Designing a nanobody against an LppP/LprE family lipoprotein

The nanobody covers a patch of strands and an adjoining loop on an LppP/LprE family lipoprotein from Rothia kristinae, a surface mixing hydrophobic side chains, charges and accessible backbone. All structures and outcomes here come from computation, with nothing measured in the laboratory.

Target sequence: MTAQQALESALPQVPQFDDGERWAWDASTADTGGFSDCAQLSWITVGIQGATGSSPYQILLFHRGEFIGPATERAYGFAPRVQRIDDAAIQVTYRWAGRGETTAGASRTAVSVFRWNELRGAADRAGELPPT

Starting nanobody: QVQLVETGGGLVQPGGSLRLSCTASGFTISPNFMTWYRQAPGKQRELVAVIFPDDDFTNYTDSVRGRFTISRDNTKNMVYLQMNSLKPEDTAVYYCNVNDSESWGQGTQVTVSS

Here is the predicted structure of the unmutated complex.
């Protein structure tokens, strides 16, 4: 299974948040470099149409190529930094703008670790998420 | 009732070591992932270390990697944080947590001061 096939299969399953505005996930924004159809945990990062620096991104998680859901229930602004730890685990660094910060000056971070849990058949998340 | 009690904090000079302990009651730690967090005055709480069930896979925030070691003893229902080569920026209240729940103990203060 290619990363593009995995992305196209997963995107219809990802909730589109309509906070009074209509927007859709844009496959052309995707970063598929973290995808692996044989890794216990892999990922694809995707943004929205017409994105700005603070526009929402979502991380799509995969187990051995099968989509297991978005990393978080809600999407967060700014492109997250995702680093592979090993075959089953990734570290995600989210960025967010604190009170009084501009988009360009956003300096706050939240770090989460995701790990595939074989017993649950799902990813566990430890760490922080940006405030909402 | 889930309870987590952190002990082992104290005042230490830079370069020193401390071992923190987390005693869990009201649940069994072995099937759960366990974490250490810290919070310095005026800063957000941040993840320090995590240990996952099954194979005891561990991970650390970059600032402590190579200096801190998380471990657990399932028979004593305890989690530990061995802290070596301590620096002033490690000064914080340290908390343990289970499955990133909303239940927090009082934490244990670590102060690294020359």
């Amino acid at each position: 299974m290619t990363a593009q096939q995995a992305l196209e299969s997963a995107l219809p399953q990802v909730p589109q948040f309509d906070d009074g505005e209509r927007w859709a996930w844009d496959a052309s924004t995707a970063d598929t470099g973290g995808f692996s159809d044989c890794a216990q945990l892999s990922w694809i990062t995707v943004g929205i149409q017409g994105a700005t620096g603070s526009s929402p991104y979502q991380i799509l998680l995969f187990h051995r190529g099968e989509f297991i859901g978005p990393a978080t229930e809600r999407a967060y602004g700014f492109a997250p930094r995702v680093q592979r730890i090993d075959d089953a685990a990734i570290q995600v660094t989210y960025r967010w703008a604190g009170r009084g910060e501009t988009t360009a000056g956003a300096s706050r971070t939240a770090v989460s670790v995701f790990r595939w849990n074989e017993l649950r058949g799902a990813a566990d998340r430890a760490g922080e998420l940006p405030p909402t | 009732q889930v309870q987590l009690v952190e002990t082992g904090g104290g005042l230490v000079q830079p370069g020193g070591s401390l071992r923190l302990s987390c005693t869990a009651s009201g649940f069994t730690i072995s099937p759960n992932f366990m974490t250490w967090y810290r919070q310095a005055p005026g800063k957000q709480r941040e993840l320090v270390a995590v240990i996952f069930p099954d194979d005891d896979f561990t991970n650390y925030t970059d600032s402590v990697r190579g200096r801190f070691t998380i471990s657990r003893d399932n028979t004593k229902n305890m989690v530990y944080l061995q802290m070596n080569s301590l620096k002033p920026e490690d000064t914080a209240v340290y908390y343990c947590n289970v499955n990133d729940s909303e239940s927090w103990g009082q934490g244990t203060q670590v102060t690294v001061s020359s």

Numbering is sequential along each chain, not by an antibody scheme. Initially, the nanobody's CDR2 loop lies over target I85, V113 and R115, while CDR1, CDR3 and the framework meet the target stretch from D124 to E128. Each design makes replacements in the incumbent, the best nanobody so far.

What do F57→L and D100→N do together?

Result: They are predicted to destabilize the complex. In the incumbent, F57 in CDR2 rests against target I85, D86, A89 and R115, and D100 in CDR3 forms a salt bridge with target R125. The replacements remove a ring and a charge, but the variant cannot be placed reliably, so its contacts are unknown.

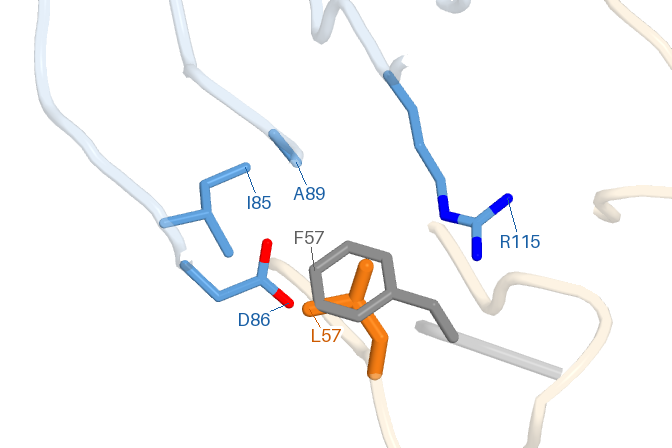
F57→L near target I85, D86, A89 and R115, with the old side chain gray, the new one orange and target residues blue. Dashes in these pictures mark polar contacts in a single prediction; the text goes by what most predictions agree on, which may be fewer bonds.

How does the pair F57→R and D100→R fare?

Result: The prediction is a less stable complex, with no dependable pose. The new arginines would sit near target R115 and R125, so repulsion between like charges is a plausible cause.

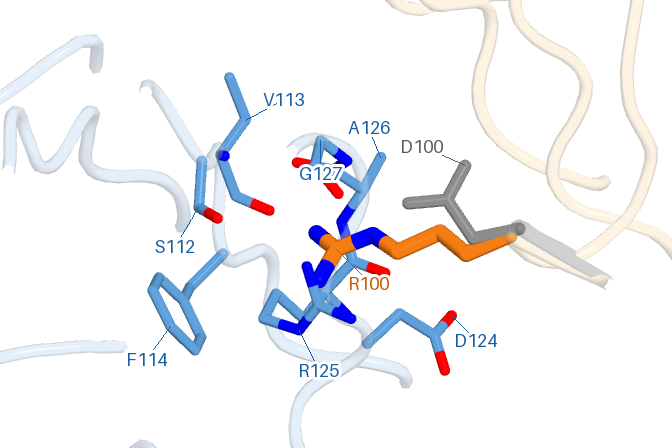
D100→R overlaid on the earlier pose, near target D124, R125, A126 and G127.

What follows from F52→Y with D100→H?

Result: This design is predicted to destabilize the complex, and its placement is uncertain. Binder F52 lies against target V113 and R115, where an added hydroxyl may fit poorly. Histidine also gives up the negative charge facing target R125, so either replacement could be responsible.

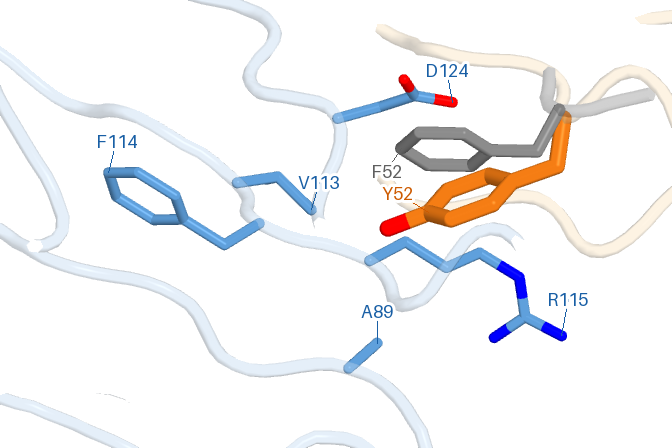
F52→Y overlaid on the earlier pose, near target V113 and R115.

What does F57→L do alone?

Result: It is predicted to destabilize the complex, leaving no trustworthy pose. In this background, leucine may cover target I85, D86, A89 and R115 less well than the broad ring. The first design's setback therefore need not have come from D100→N.

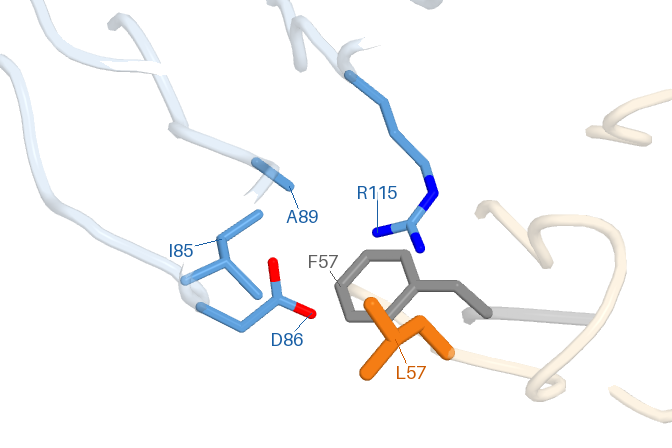
F57→L beside target I85, D86, A89 and R115.

What if F57→Y accompanies D100→W?

Result: Predicted stability falls, and the arrangement is unresolved. Tyrosine keeps the ring but adds a polar tip, while tryptophan puts bulk where a small carboxylate hydrogen-bonds to the backbone of target G127. Crowding is possible, though the effects are not separated.

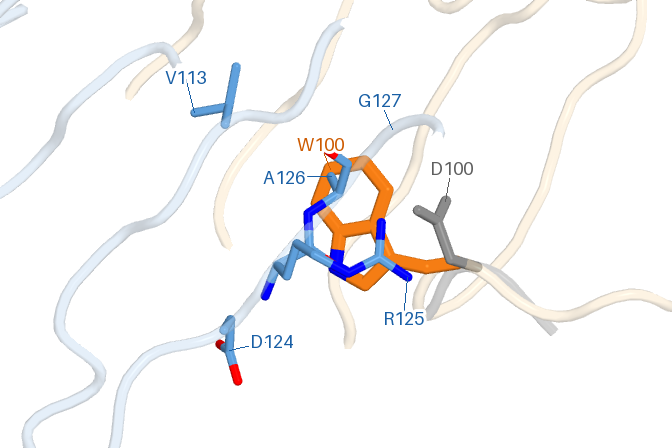
D100→W overlaid on the earlier pose, near target R125, A126 and G127.

How does the complex respond to F33→N and V50→Y?

Result: The pair is predicted to destabilize it. F33 in CDR1 covers target D124, R125 and A126, and V50 in CDR2 also touches that alanine. No reliable pose emerges, but shrinking one side chain and enlarging the other may spoil their shared fit.

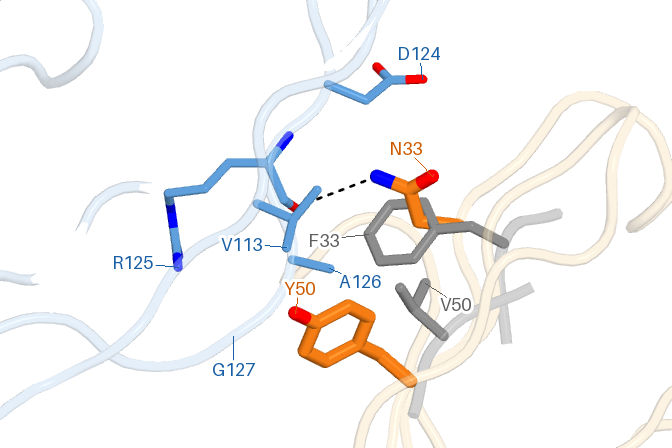
F33→N and V50→Y near target V113, D124, R125 and A126.

What is the effect of M34→A?

Result: It is predicted to stabilize the complex, and this design becomes the incumbent. Neither side chain at this CDR1 position makes steady contact with the target, and binder D100 stops resting against target A126. The contacts do not explain the gain, though the loop may settle differently.

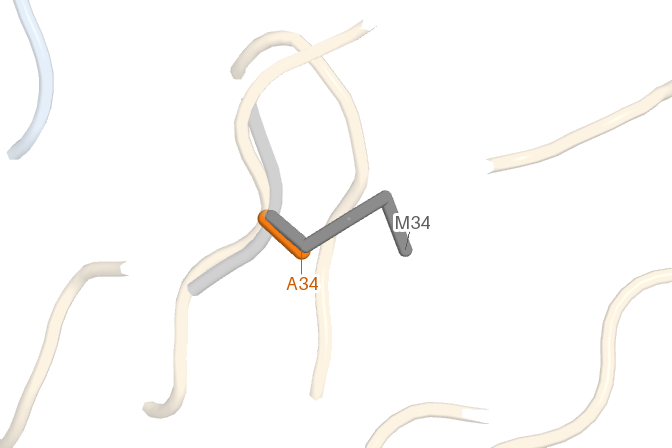
M34→A, with no target residue close enough to draw.

What happens with D56→S and D100→N?

Result: Together they are predicted to stabilize the complex, and both join A34 in the incumbent. Binder position 56 has no steady target contact before or after. Position 100 moves its hydrogen bond from the backbone of target G127 to that of R125, a role a neutral amide can fill. Elsewhere, binder D54 gains a salt bridge with target R115, and binder N59 regains contact with target V113. These adjustments may explain the gain, but neither replacement can take sole credit.

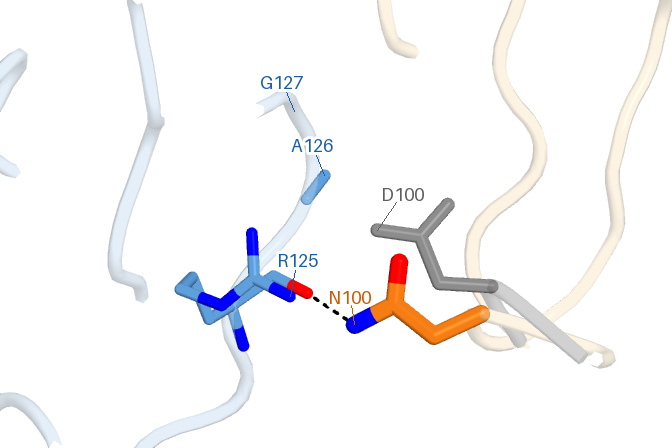
D100→N beside target R125, A126 and G127.

How does F33→Y fare?

Result: It is predicted to destabilize the complex greatly, leaving no credible pose. The only addition is a hydroxyl on the ring that covers target D124, R125 and A126. This suggests a snug site with little room, or no partner, for that polar group.

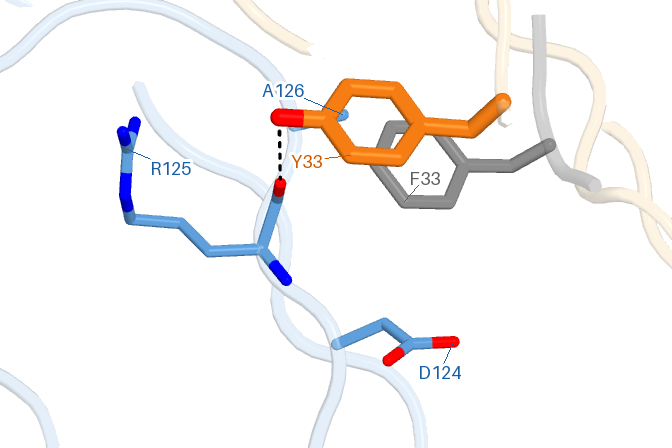
F33→Y beside target D124, R125 and A126.

What comes of F52→S with F57→Y?

Result: Strong destabilization is predicted, and the new contacts cannot be assigned. Serine would leave much of target V113 and R115 uncovered, while tyrosine alters the ring next to target D86 and R115. Lost packing is a reasonable but unisolated explanation.

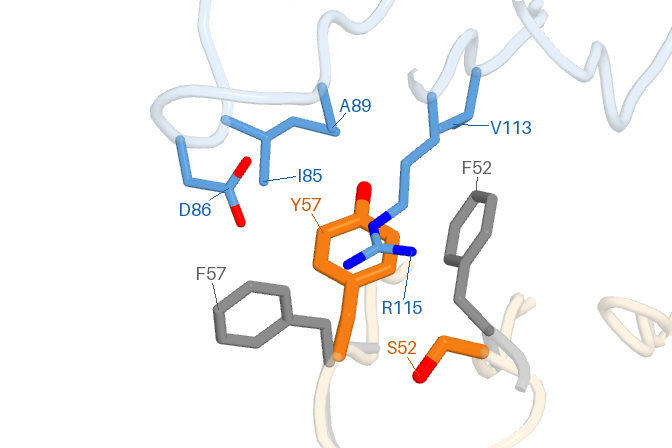
F52→S and F57→Y overlaid on the earlier pose, near target D86, V113 and R115.

What do D54→E and N100→S change?

Result: They are predicted to destabilize the complex sharply. Binder S100 keeps the hydrogen bond to the backbone of target R125, but E54 loses the salt bridge with target R115 and only grazes target L119. Binder V50 also loses contact with target V113, as does binder N59 with target I85 and V113. The longer acid may misplace its charge, although serine could contribute too.

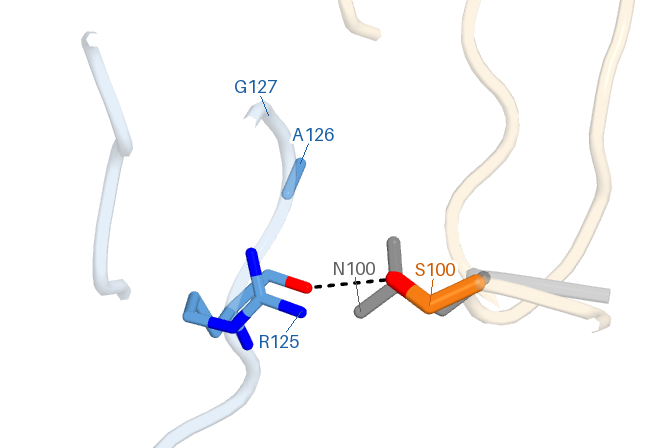
N100→S beside target R125, A126 and G127.

What if F33→T is combined with N100→F?

Result: The modelled complex is far less stable, with no settled pose. Threonine cannot match the ring's reach across target D124 to A126, and phenylalanine's side chain cannot hydrogen-bond to the backbone of target R125. Either loss could matter.

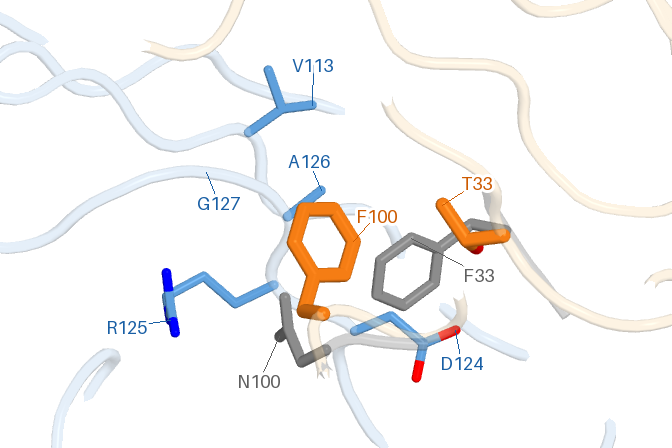
F33→T and N100→F overlaid on the earlier pose, near target D124, R125 and A126.

How do F52→A and D54→F affect the complex?

Result: They are predicted to destabilize it severely. Target R115 stands to lose both the ring at binder position 52 and its salt-bridge partner. A new ring at 54 apparently does not compensate, though the variant's geometry is uncertain.

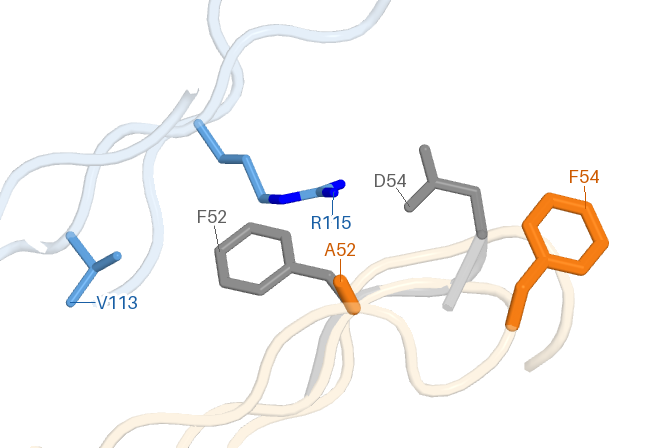
F52→A and D54→F overlaid on the earlier pose, near target V113 and R115.

What about F52→I with N59→D?

Result: Predicted stability drops steeply, and the nanobody has no clear placement. Binder N59 lies against target I85 and V113 and hydrogen-bonds to target Q91, so a charge here may be costly to bury. Isoleucine stays hydrophobic but lacks the flat face that F52 offers target R115.

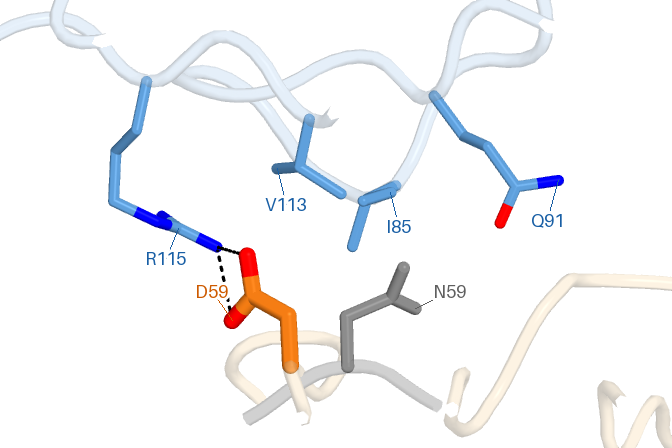
N59→D among target I85, Q91, V113 and R115.

What follows from F33→K and F52→E?

Result: The pair is predicted to destabilize the complex greatly. The new charges might seem to complement target D124 and R115, yet no convincing pose appears. Any attraction probably fails to repay the loss of both aromatic surfaces.

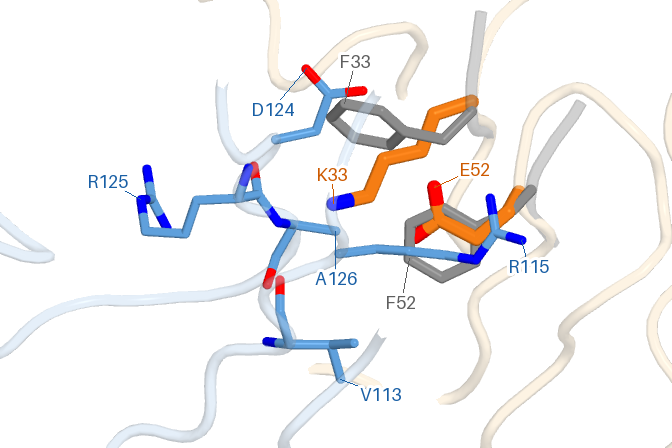
F33→K and F52→E overlaid on the earlier pose, near target V113, R115, D124 and R125.

How does T28→D with F57→L fare?

Result: This design is predicted to stabilize the complex and becomes the incumbent. Binder position 28 makes no steady target contact in either form. F57 by now touches target D86 and R115, and L57 keeps only R115, so the contacts do not explain the gain. Since F57→L alone is unfavorable in the starting nanobody, the difference may lie in T28→D or in the replacements already carried forward.

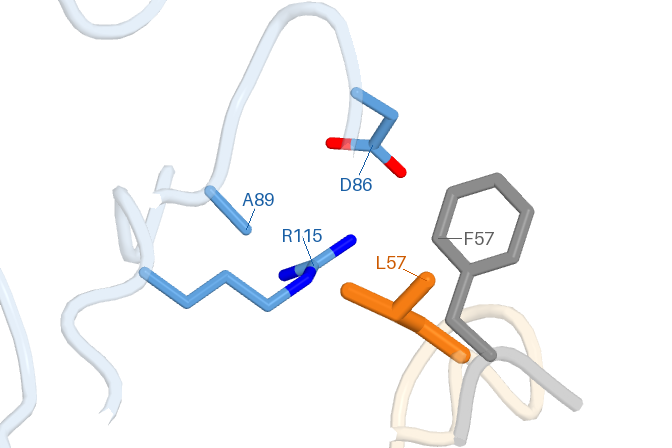
F57→L beside target D86, A89 and R115.

What do N32→S and D55→E do?

Result: They are predicted to destabilize the complex, so the incumbent stays. Binder position 32 has no steady target contact either way. D55 brushes target R115 and E55 makes no lasting contact, a difference too faint to explain the outcome with confidence.

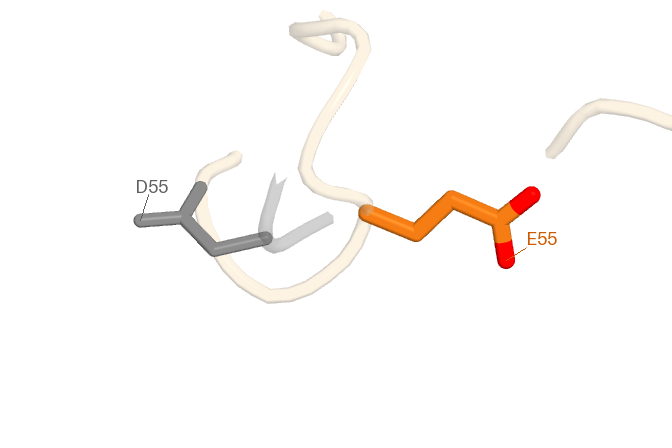
D55→E, with the old binder overlaid on the new pose and no target residue close enough to draw.

The best design overall carries T28→D, M34→A, D56→S, F57→L and D100→N. Its complex is predicted to be far more stable than the starting one, with moderate confidence in the modelled interface.

Final nanobody: QVQLVETGGGLVQPGGSLRLSCTASGFDISPNFATWYRQAPGKQRELVAVIFPDDSLTNYTDSVRGRFTISRDNTKNMVYLQMNSLKPEDTAVYYCNVNNSESWGQGTQVTVSS

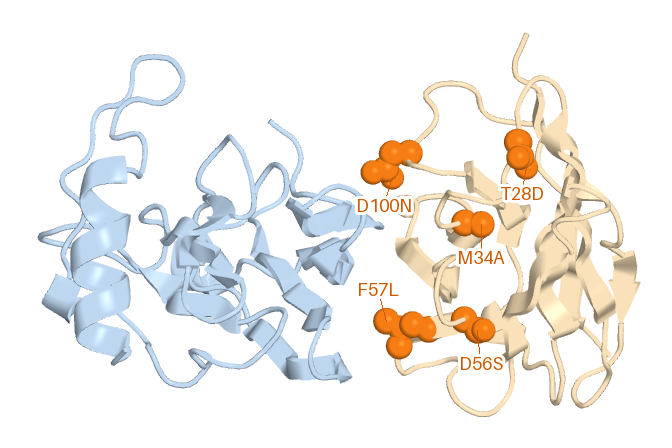
The final complex, with the target pale blue, the binder pale orange and side chains that differ from the start as orange spheres.

For this target, the predictions favor phenylalanine at binder position 33, against target D124 and A126, and at 52, against target V113 and R115. They favor short polar partners: binder D54 for target R115, binder N59 for target Q91, and binder N100 for the backbone of target R125. Binder V50 adds compact packing on target V113 and A126. Framework Y37 and L47 meet target G127, and framework Q44 meets target W96, though these positions are untested.

Away from direct contact, alanine is favored over methionine at binder position 34, while leucine at 57, beside target R115, appears to depend on context. The clearest thing to avoid is tyrosine at 33. Designs that replace F52, lengthen or remove the acid at 54, charge position 59 or put bulk at 100 are also disfavored, although that evidence comes entirely from paired replacements.